A two-helix minibinder against a DUF2378 family protein: covering a greasy groove lined with arginines

The target is a bacterial DUF2378 family protein, and the site in question sets a binder two problems at once. Its helices offer a strip of leucine, isoleucine, valine, alanine and glycine, which calls for oily side chains that fit closely and keep water out. Around that strip stand several arginines, whose long, positively charged side chains can lie along a flat neighbor or pair with an acid, but gain little from being crowded by another positive charge. The binder, a minibinder of 64 residues, has to satisfy both.

Structures and outcomes alike were computed, with each effect judged from interface scores on modelled complexes and never by experiment. Whether any of these designs really binds is unknown.

Target sequence: MKPGKPVPLAERLVYIQVVEGLLQHGLRGRLSPRLRLRLRQAGIDVDRPLLPAYPVTLWVHCLRIIAEETWPSVPLEQAFRNLATAHVEGYGQTLIGRAVYGVMRLLGPRRLVQRLPQTLRATDNYTEALLTERGPTAYELRMNSALDCPGYSEALFEGLLRMGGGESPHATTLSVEDGHTTYLLTWTER
Starting binder sequence: MTFVLDFDDGDIELIPYDEDGKPNEEAIEELKELILAAIKEAEEQNNTPARDSLEDAYDALNEF

In the starting model, the binder's first helix lay along the greasy strip: L31 on the target's G102 and V103, L34 on R98 and A99, I35 on V103, and A38 on L95 and I96. Its second helix added A50 on A122, A57 on V103 and L61 on L106. Loops filled in the edges, with F3 on R105, F7 on R98, P16 on L106 and N47 on Y15. Mutations were tried in steps, each on the parent sequence, meaning the best design so far.

The first step combined four mutations: L to F at position 5, L to K at 14, E to R at 30 and I to L at 35. L5 had grazed the target's R98, Y101 and G102 from a loop, and L14 had brushed G102 and R105. E30 touched nothing steadily, while I35 sat on V103. The prediction showed no real change, and the parent sequence stayed as it was. L35 reached A99 as well as V103, but F5 and K14 held no steady contact and F3 lost R105. The small gain on the helix may have been offset by the looser loops.

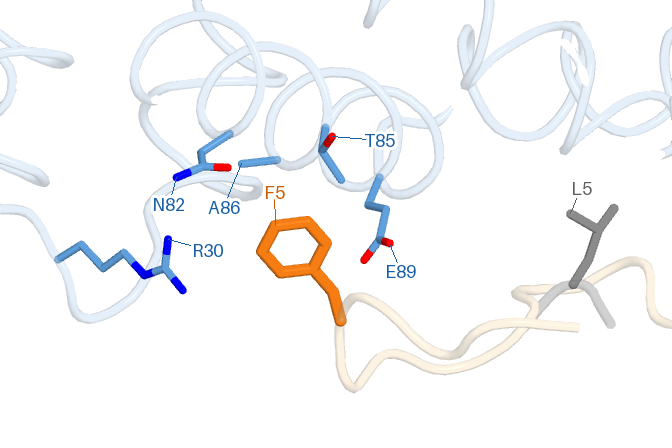
Close-up of L5F, with the old binder laid onto the new pose: the old side chain is gray, the new one orange, and the target's residues blue, including R30, N82, T85, A86 and E89. Throughout, dashed lines are the polar contacts of just the one model drawn; the discussion ignores those that don't recur across predictions.

The second step changed F to M at position 3, L to I at 31, P to I at 49 and L to R at 61. In the parent sequence F3 lay on the target's R105, L31 on G102 and V103, P49 on R121 and L61 on L106. The variant was a poorer predicted binder and was dropped. The model gave no trustworthy placement, so the new contacts can't be read. A charged arginine in place of L61, beside oily L106, is a plausible contributor, but the four mutations were not separated.

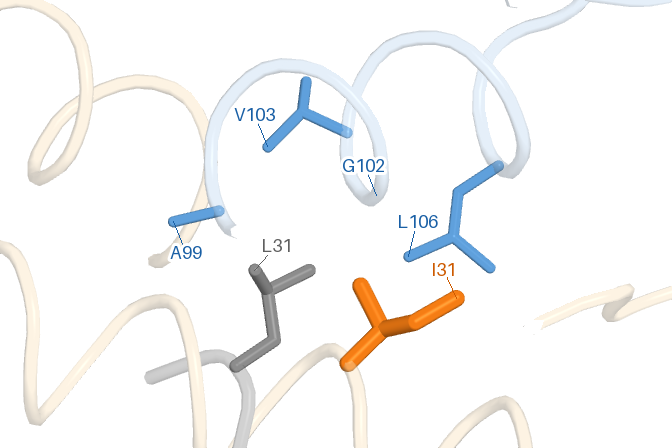
Close-up of L31I with the target's A99, G102, V103 and L106.

Next came D to P at position 6 and N to L at 47. D6 had no steady contact. N47, in the loop between the helices, lay on the target's Y15, and its side chain hydrogen-bonded to the backbone of A122. This pair was predicted to improve binding, and both mutations were carried forward. L47 kept Y15 but gave up the hydrogen bond, P6 grazed G92 and Q93, P49 moved onto Y15, and L54 gained I96. An oily side chain probably suits the ring of Y15, though the share owed to each mutation is unknown.

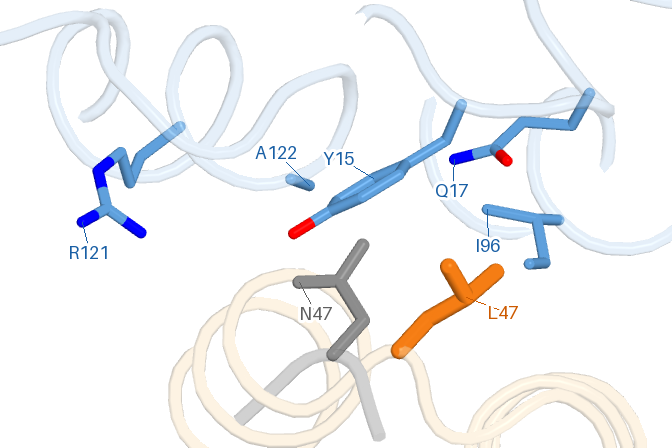
Close-up of N47L with the target's Y15, Q17, I96, R121 and A122.

The fourth step put N for P at position 6, I for L at 31, L for A at 42 and E for P at 49. P6 grazed the target's G92 and Q93, L31 covered G102, V103 and L106, A42 brushed I96, and P49 lay on Y15. The variant scored far below the parent sequence, which was kept. Again no reliable pose emerged, so the contacts offer no explanation. One possible cost is the acid at position 49, where a nonpolar residue had rested on Y15.

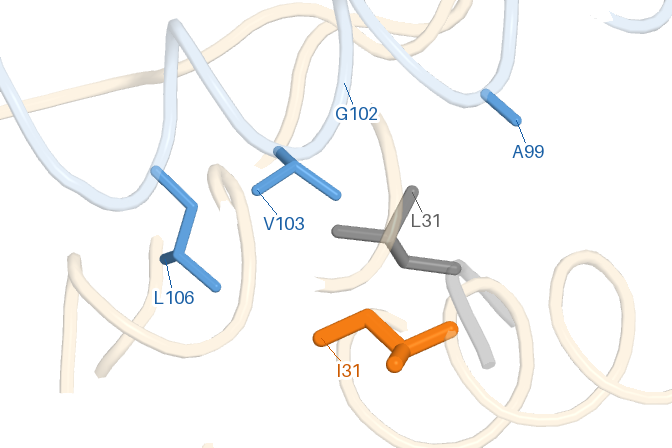
Close-up of L31I, with the variant laid onto the earlier design's pose, and the target's A99, G102, V103 and L106.

Step five changed F to T at position 7, A to V at 50, S to V at 53 and A to L at 57. F7 was a loop residue on the target's R98. The other three were on the second helix: A50 on A122, S53 grazing Q118, T119 and A122, and A57 on V103. The set came out ahead in the prediction and became the parent sequence. V50 now covered I96 and A122, V53 settled on T119 and A122, and L57 reached V100 and V103. T7 lost its contact, while D56 formed a salt bridge with R115. The likeliest reason is the extra oily surface along the helix, but the four were tested only together.

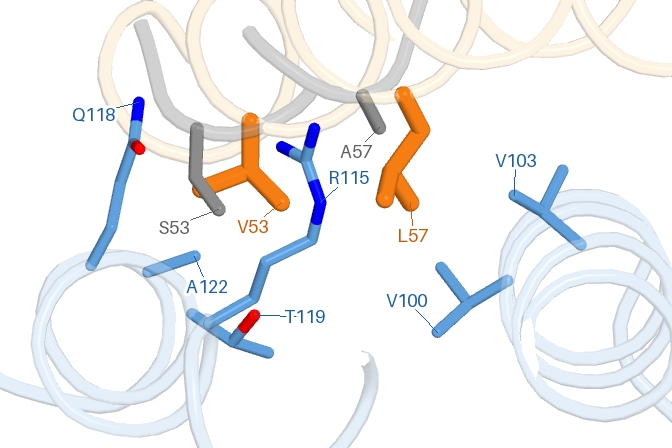
Close-up of S53V and A57L with the target's V100, V103, R115, Q118, T119 and A122.

A single mutation followed, L to I at position 5, where the leucine lay on the target's R98. Predicted affinity was essentially unchanged, and L5 was retained. I5 still lay on R98, although L34 lost L95. The two side chains are equal in size and equally oily, which fits the flat result.

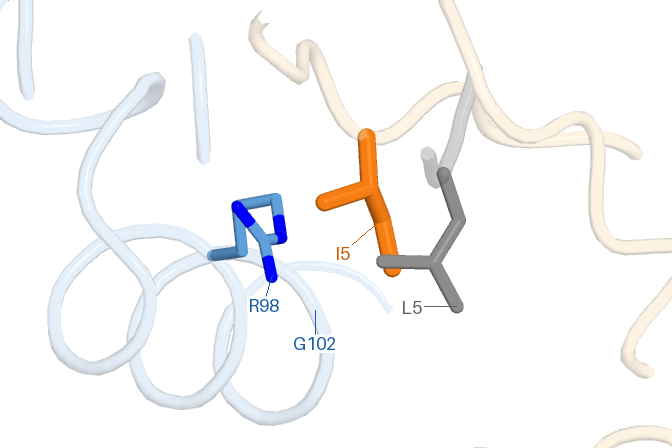
Close-up of L5I with the target's R98 and G102.

Step seven also stood alone: L to F at position 47. In this parent sequence L47 only grazed the target's I16 and Q17. The phenylalanine scored level with it, and L47 stayed. F47 packed firmly against I16, but P49 swapped Y15 for A122, and V53 gave up T119 and A122 for Q118. The new ring's gain was perhaps cancelled by that reshuffling.

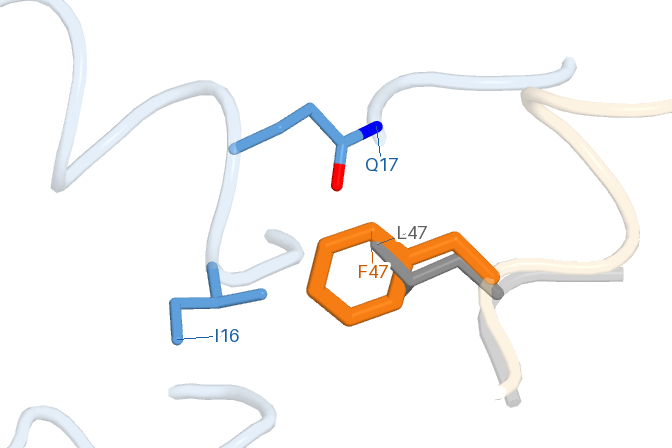
Close-up of L47F with the target's I16 and Q17.

In step eight, L became T at position 5, L became R at 54, L became K at 61 and F became Y at 64. Their contacts with the target had been R98 for L5, I96 for L54, V103 for L61, and L106 with L107 for F64. The combination was a much poorer predicted binder, and none of it was kept. No dependable pose was available to show what the new residues did. Two positive charges introduced on the helix face that had met I96 and V103 would be expected to cost a good deal.

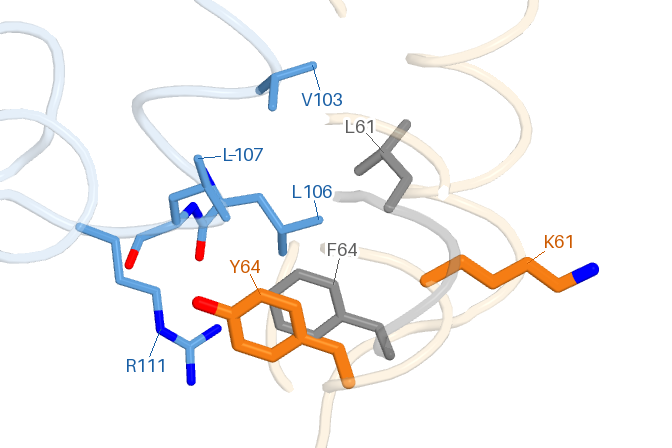
Close-up of F64Y and L61K, with the variant laid onto the earlier design's pose, and the target's V103, L106, L107 and R111.

Step nine enlarged two side chains, A to M at position 42 and V to I at 50. A42 brushed the target's I96, and V50 covered I96 and A122. The pair was predicted to impair binding severely, so the parent sequence stood. Yet M42 packed onto I96, and I50 kept both of its partners. Elsewhere L54 lost I96, and V53 lost T119 and A122. Crowding around I96 is a reasonable guess, though these contacts alone hardly account for so large a drop.

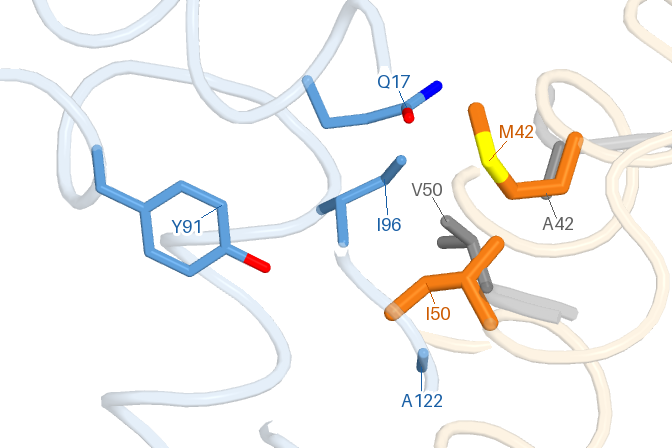
Close-up of V50I and A42M with the target's Q17, Y91, I96 and A122.

Another small residue was enlarged next: A to L at position 38, on the first helix, where the alanine lay on the target's L95 and I96. On its own, this mutation scored below the parent sequence and was rejected. L38 touched the same two residues, while L34 lost L95 and R98, and F3 lost G102. The bulkier side chain probably pushed its neighbors out of good contact.

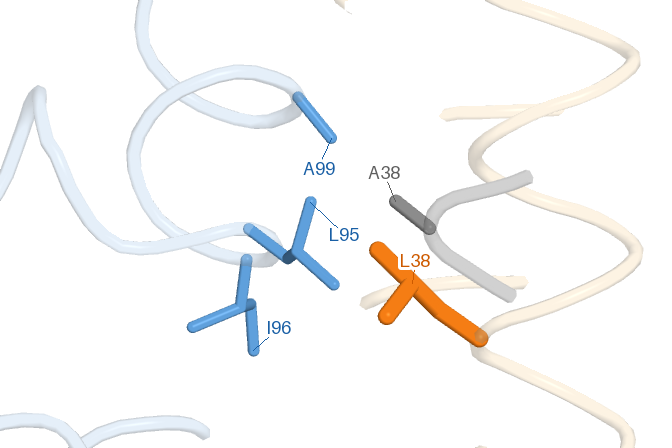
Close-up of A38L with the target's L95, I96 and A99.

Step eleven brought P to I at position 16, Y to F at 17, L to F at 34 and V to T at 50. P16 lay on the target's L106. Y17 also lay there, and its side chain hydrogen-bonded to the backbone of L106. L34 covered L95, R98 and A99, and V50 covered I96 and A122. The variant came out behind in the prediction and was set aside. I16 and F34 kept their partners, and T50 gained hydrogen bonds to Q17 and to the backbone of A122. F17, however, has no hydroxyl and lost its hydrogen bond, which may be part of the cost.

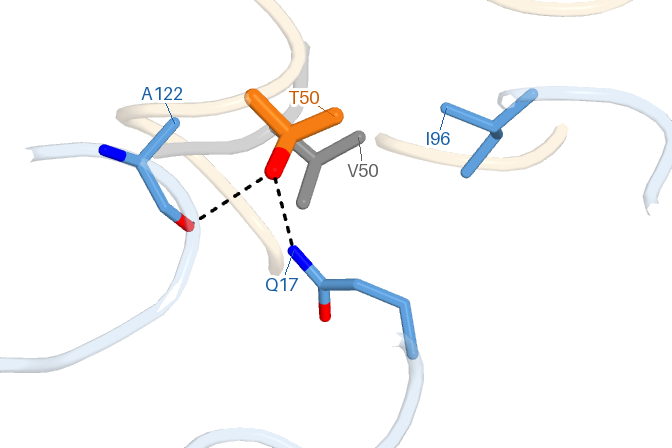
Close-up of V50T with the target's Q17, I96 and A122.

Step twelve paired D to T at position 9 with I to V at 28. D9 had no steady contact, and I28 grazed the target's L106 from the first helix. The result was a tie, and the parent sequence carried on. T9 still touched nothing, and V28 grazed L106 as before. D8 picked up a salt bridge with R98, without a visible benefit in the prediction. Little changed at either mutated position, in keeping with the score.

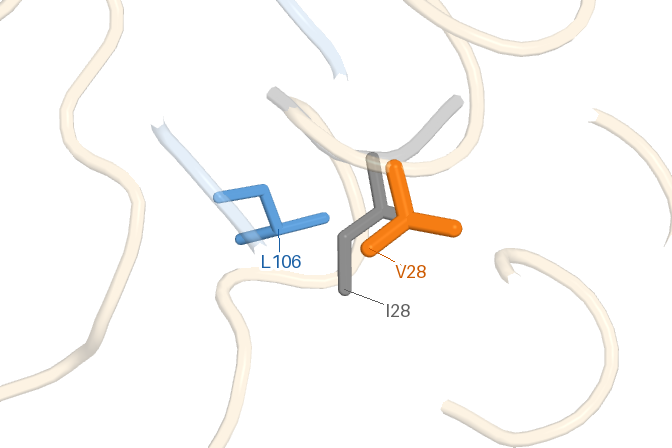
Close-up of I28V with the target's L106.

Step thirteen was a single change on the second helix, L to F at position 54, where the leucine lay on the target's I96. Predicted affinity decreased, and L54 was kept. F54 covered both I96 and V100, but L31 lost L106, L34 lost R98 and F3 lost G102. The larger ring seems to have won local contact at the expense of the first helix and the loop.

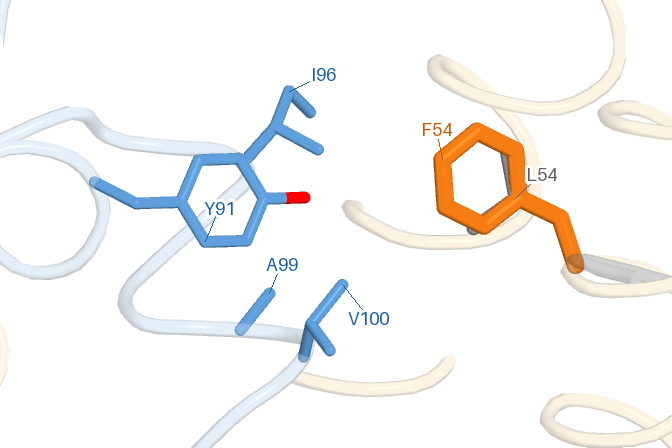
Close-up of L54F with the target's Y91, I96, A99 and V100.

The next set was F to Y at position 3, L to I at 5, L to N at 14 and E to R at 44. F3 lay on the target's Y101, G102, R105 and M163, L5 lay on R98, and L14 and E44 had no steady contact. This was a better predicted binder, and all four mutations joined the parent sequence. Y3 and I5 merely grazed R105, while N14 and R44 touched nothing steadily. P23 and I28 gained L106, and L31 gained V103. The contacts don't clearly explain the gain. L5I had been neutral alone on this same parent, so it is unlikely to be the whole story.

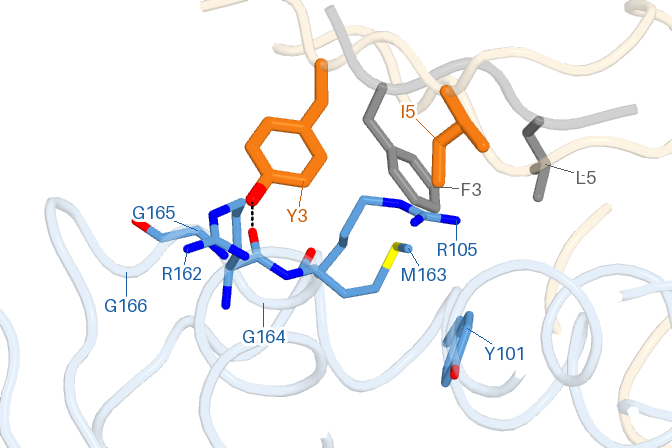
Close-up of F3Y and L5I with the target's Y101, R105, R162, M163, G164, G165 and G166.

Step fifteen tried E to M at position 13, L to K at 34, L to I at 57 and E to V at 63. E13 grazed the target's R105, L34 lay on R98 and A99, L57 covered V100 and V103, and E63 had no steady contact. The variant fell far behind in the prediction, leaving the parent sequence in place. The pose could not be trusted, so the new contacts are unknown. A lysine at 34 would put positive charge near R98, and losing two acids removes possible partners for arginines; either could have hurt.

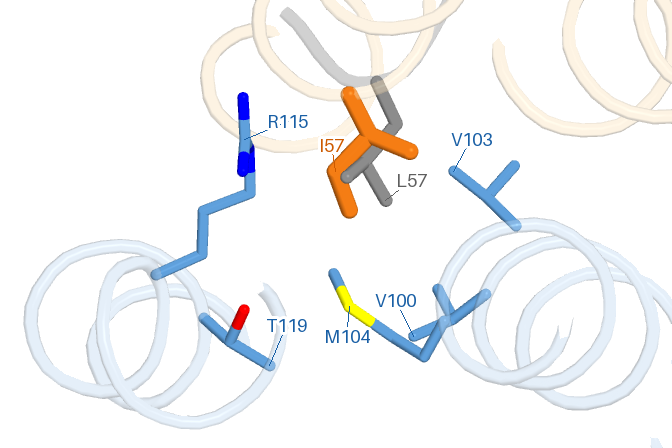
Close-up of L57I with the target's V100, V103, M104, R115 and T119.

Then P was changed to F at position 16, alone. In this parent sequence the loop proline had no steady contact with the target. The mutation was predicted to improve binding and was carried forward. F16 packed against G102, R105 and L106. Around it, the side chains of N14 and Y17 hydrogen-bonded to the backbones of R105 and L106, and Y3 reached G102, while P23 lost L106. A broad aromatic ring probably suits this patch, where an arginine sits beside oily surface.

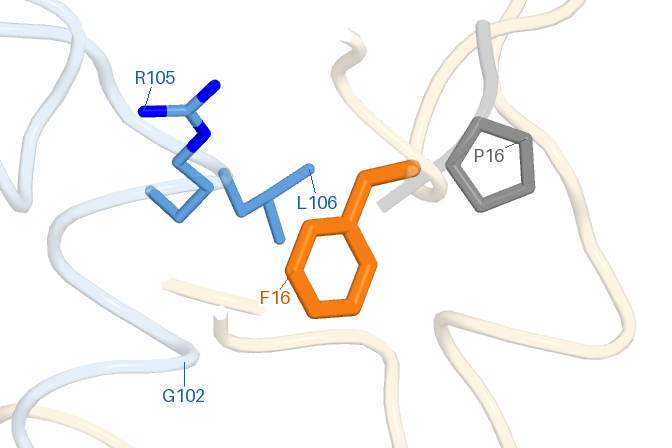
Close-up of P16F, with the old binder laid onto the new pose, and the target's G102, R105 and L106.

Step seventeen combined E to D at position 13, N to Q at 14, F to Y at 16 and L to D at 47. E13 grazed the target's R105, N14 hydrogen-bonded to that residue's backbone, F16 covered G102, R105 and L106, and L47 lay on Y15. The variant was a far poorer predicted binder and was discarded. The whole pose shifted. Q14 lost the hydrogen bond, Y16 lost G102, and D47 only grazed Q17. An acid replacing an oily residue at 47 is one likely cost, but the set can't be untangled.

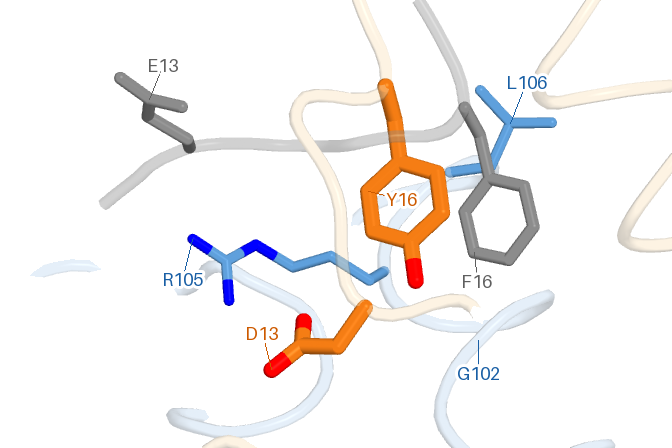
Close-up of F16Y and E13D with the target's G102, R105 and L106.

Step eighteen changed M to Q at position 1, V to I at 4, Y to F at 17 and I to D at 28. M1 grazed the target's R98 and V4 grazed M163. Y17 lay on L106 and hydrogen-bonded to its backbone, and I28 lay on L106 too. Predicted affinity decreased sharply, and the parent sequence was kept. The pose shifted again: F17 moved to R105 without the hydrogen bond, D28 touched nothing steadily, and F16 lost G102. Placing a charge where I28 had met oily L106 is the plainest suspect.

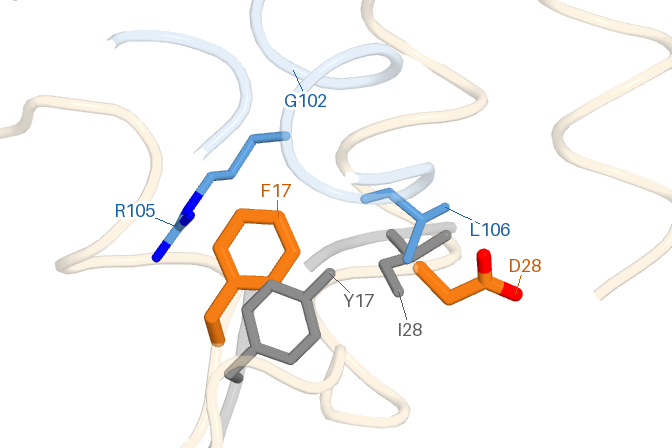
Close-up of Y17F and I28D, with the old binder laid onto the new pose, and the target's G102, R105 and L106.

The best design overall was therefore the one reached with F16. It scores far above the starting design and differs from it by F3Y, L5I, D6P, F7T, L14N, P16F, E44R, N47L, A50V, S53V and A57L.

Best binder sequence: MTYVIPTDDGDIENIFYDEDGKPNEEAIEELKELILAAIKEAERQNLTPVRDVLEDLYDALNEF

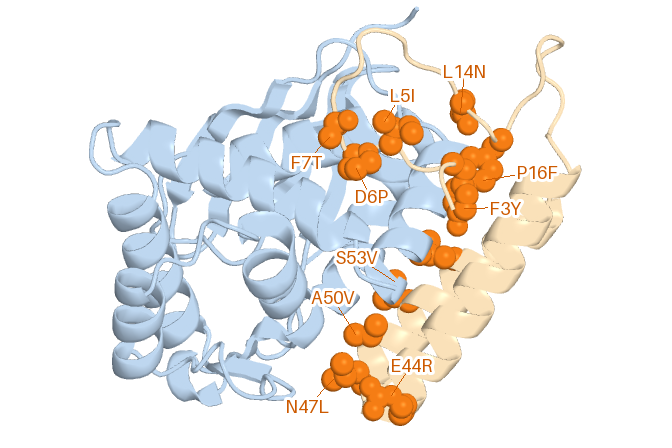
The whole final complex, with the target pale blue, the binder pale orange, and the side chains that differ from the start shown as orange spheres.

What this target wants from a binder, as far as the predictions go, is two helices with oily side chains of the right size. On the first helix, L31, L34 and I35 cover the target's R98, A99, G102, V103 and L106, and I28 adds to L106. Position 38 favors a small alanine, since leucine there was worse on its own. Alanine at 42 may matter for the same reason, but its larger replacements were never tested alone.

On the second helix, V50, V53, L54, L57 and L61 cover the stretch from I96 and V100 to V103, T119 and A122. The valines at 50 and 53 and the leucine at 57 arrived together in a favored set, so their separate worth is unknown. Leucine at 54 is better supported, because phenylalanine alone was worse.

In the loops, the clearest preference is for phenylalanine at 16, against G102, R105 and L106. Tyrosine at 17 offers a hydrogen bond to the backbone of L106, and both sets that removed its hydroxyl scored worse, though never in isolation. Position 47, near Y15, favors an oily residue, with leucine and phenylalanine about equal.

The predictions advise against placing charge on the oily face: every set that put lysine, arginine or aspartate at 28, 34, 54 or 61 lost, although always in company with other mutations. They also advise against assuming that a bigger side chain is a better one. Several gained or kept their own contacts while neighboring residues lost theirs.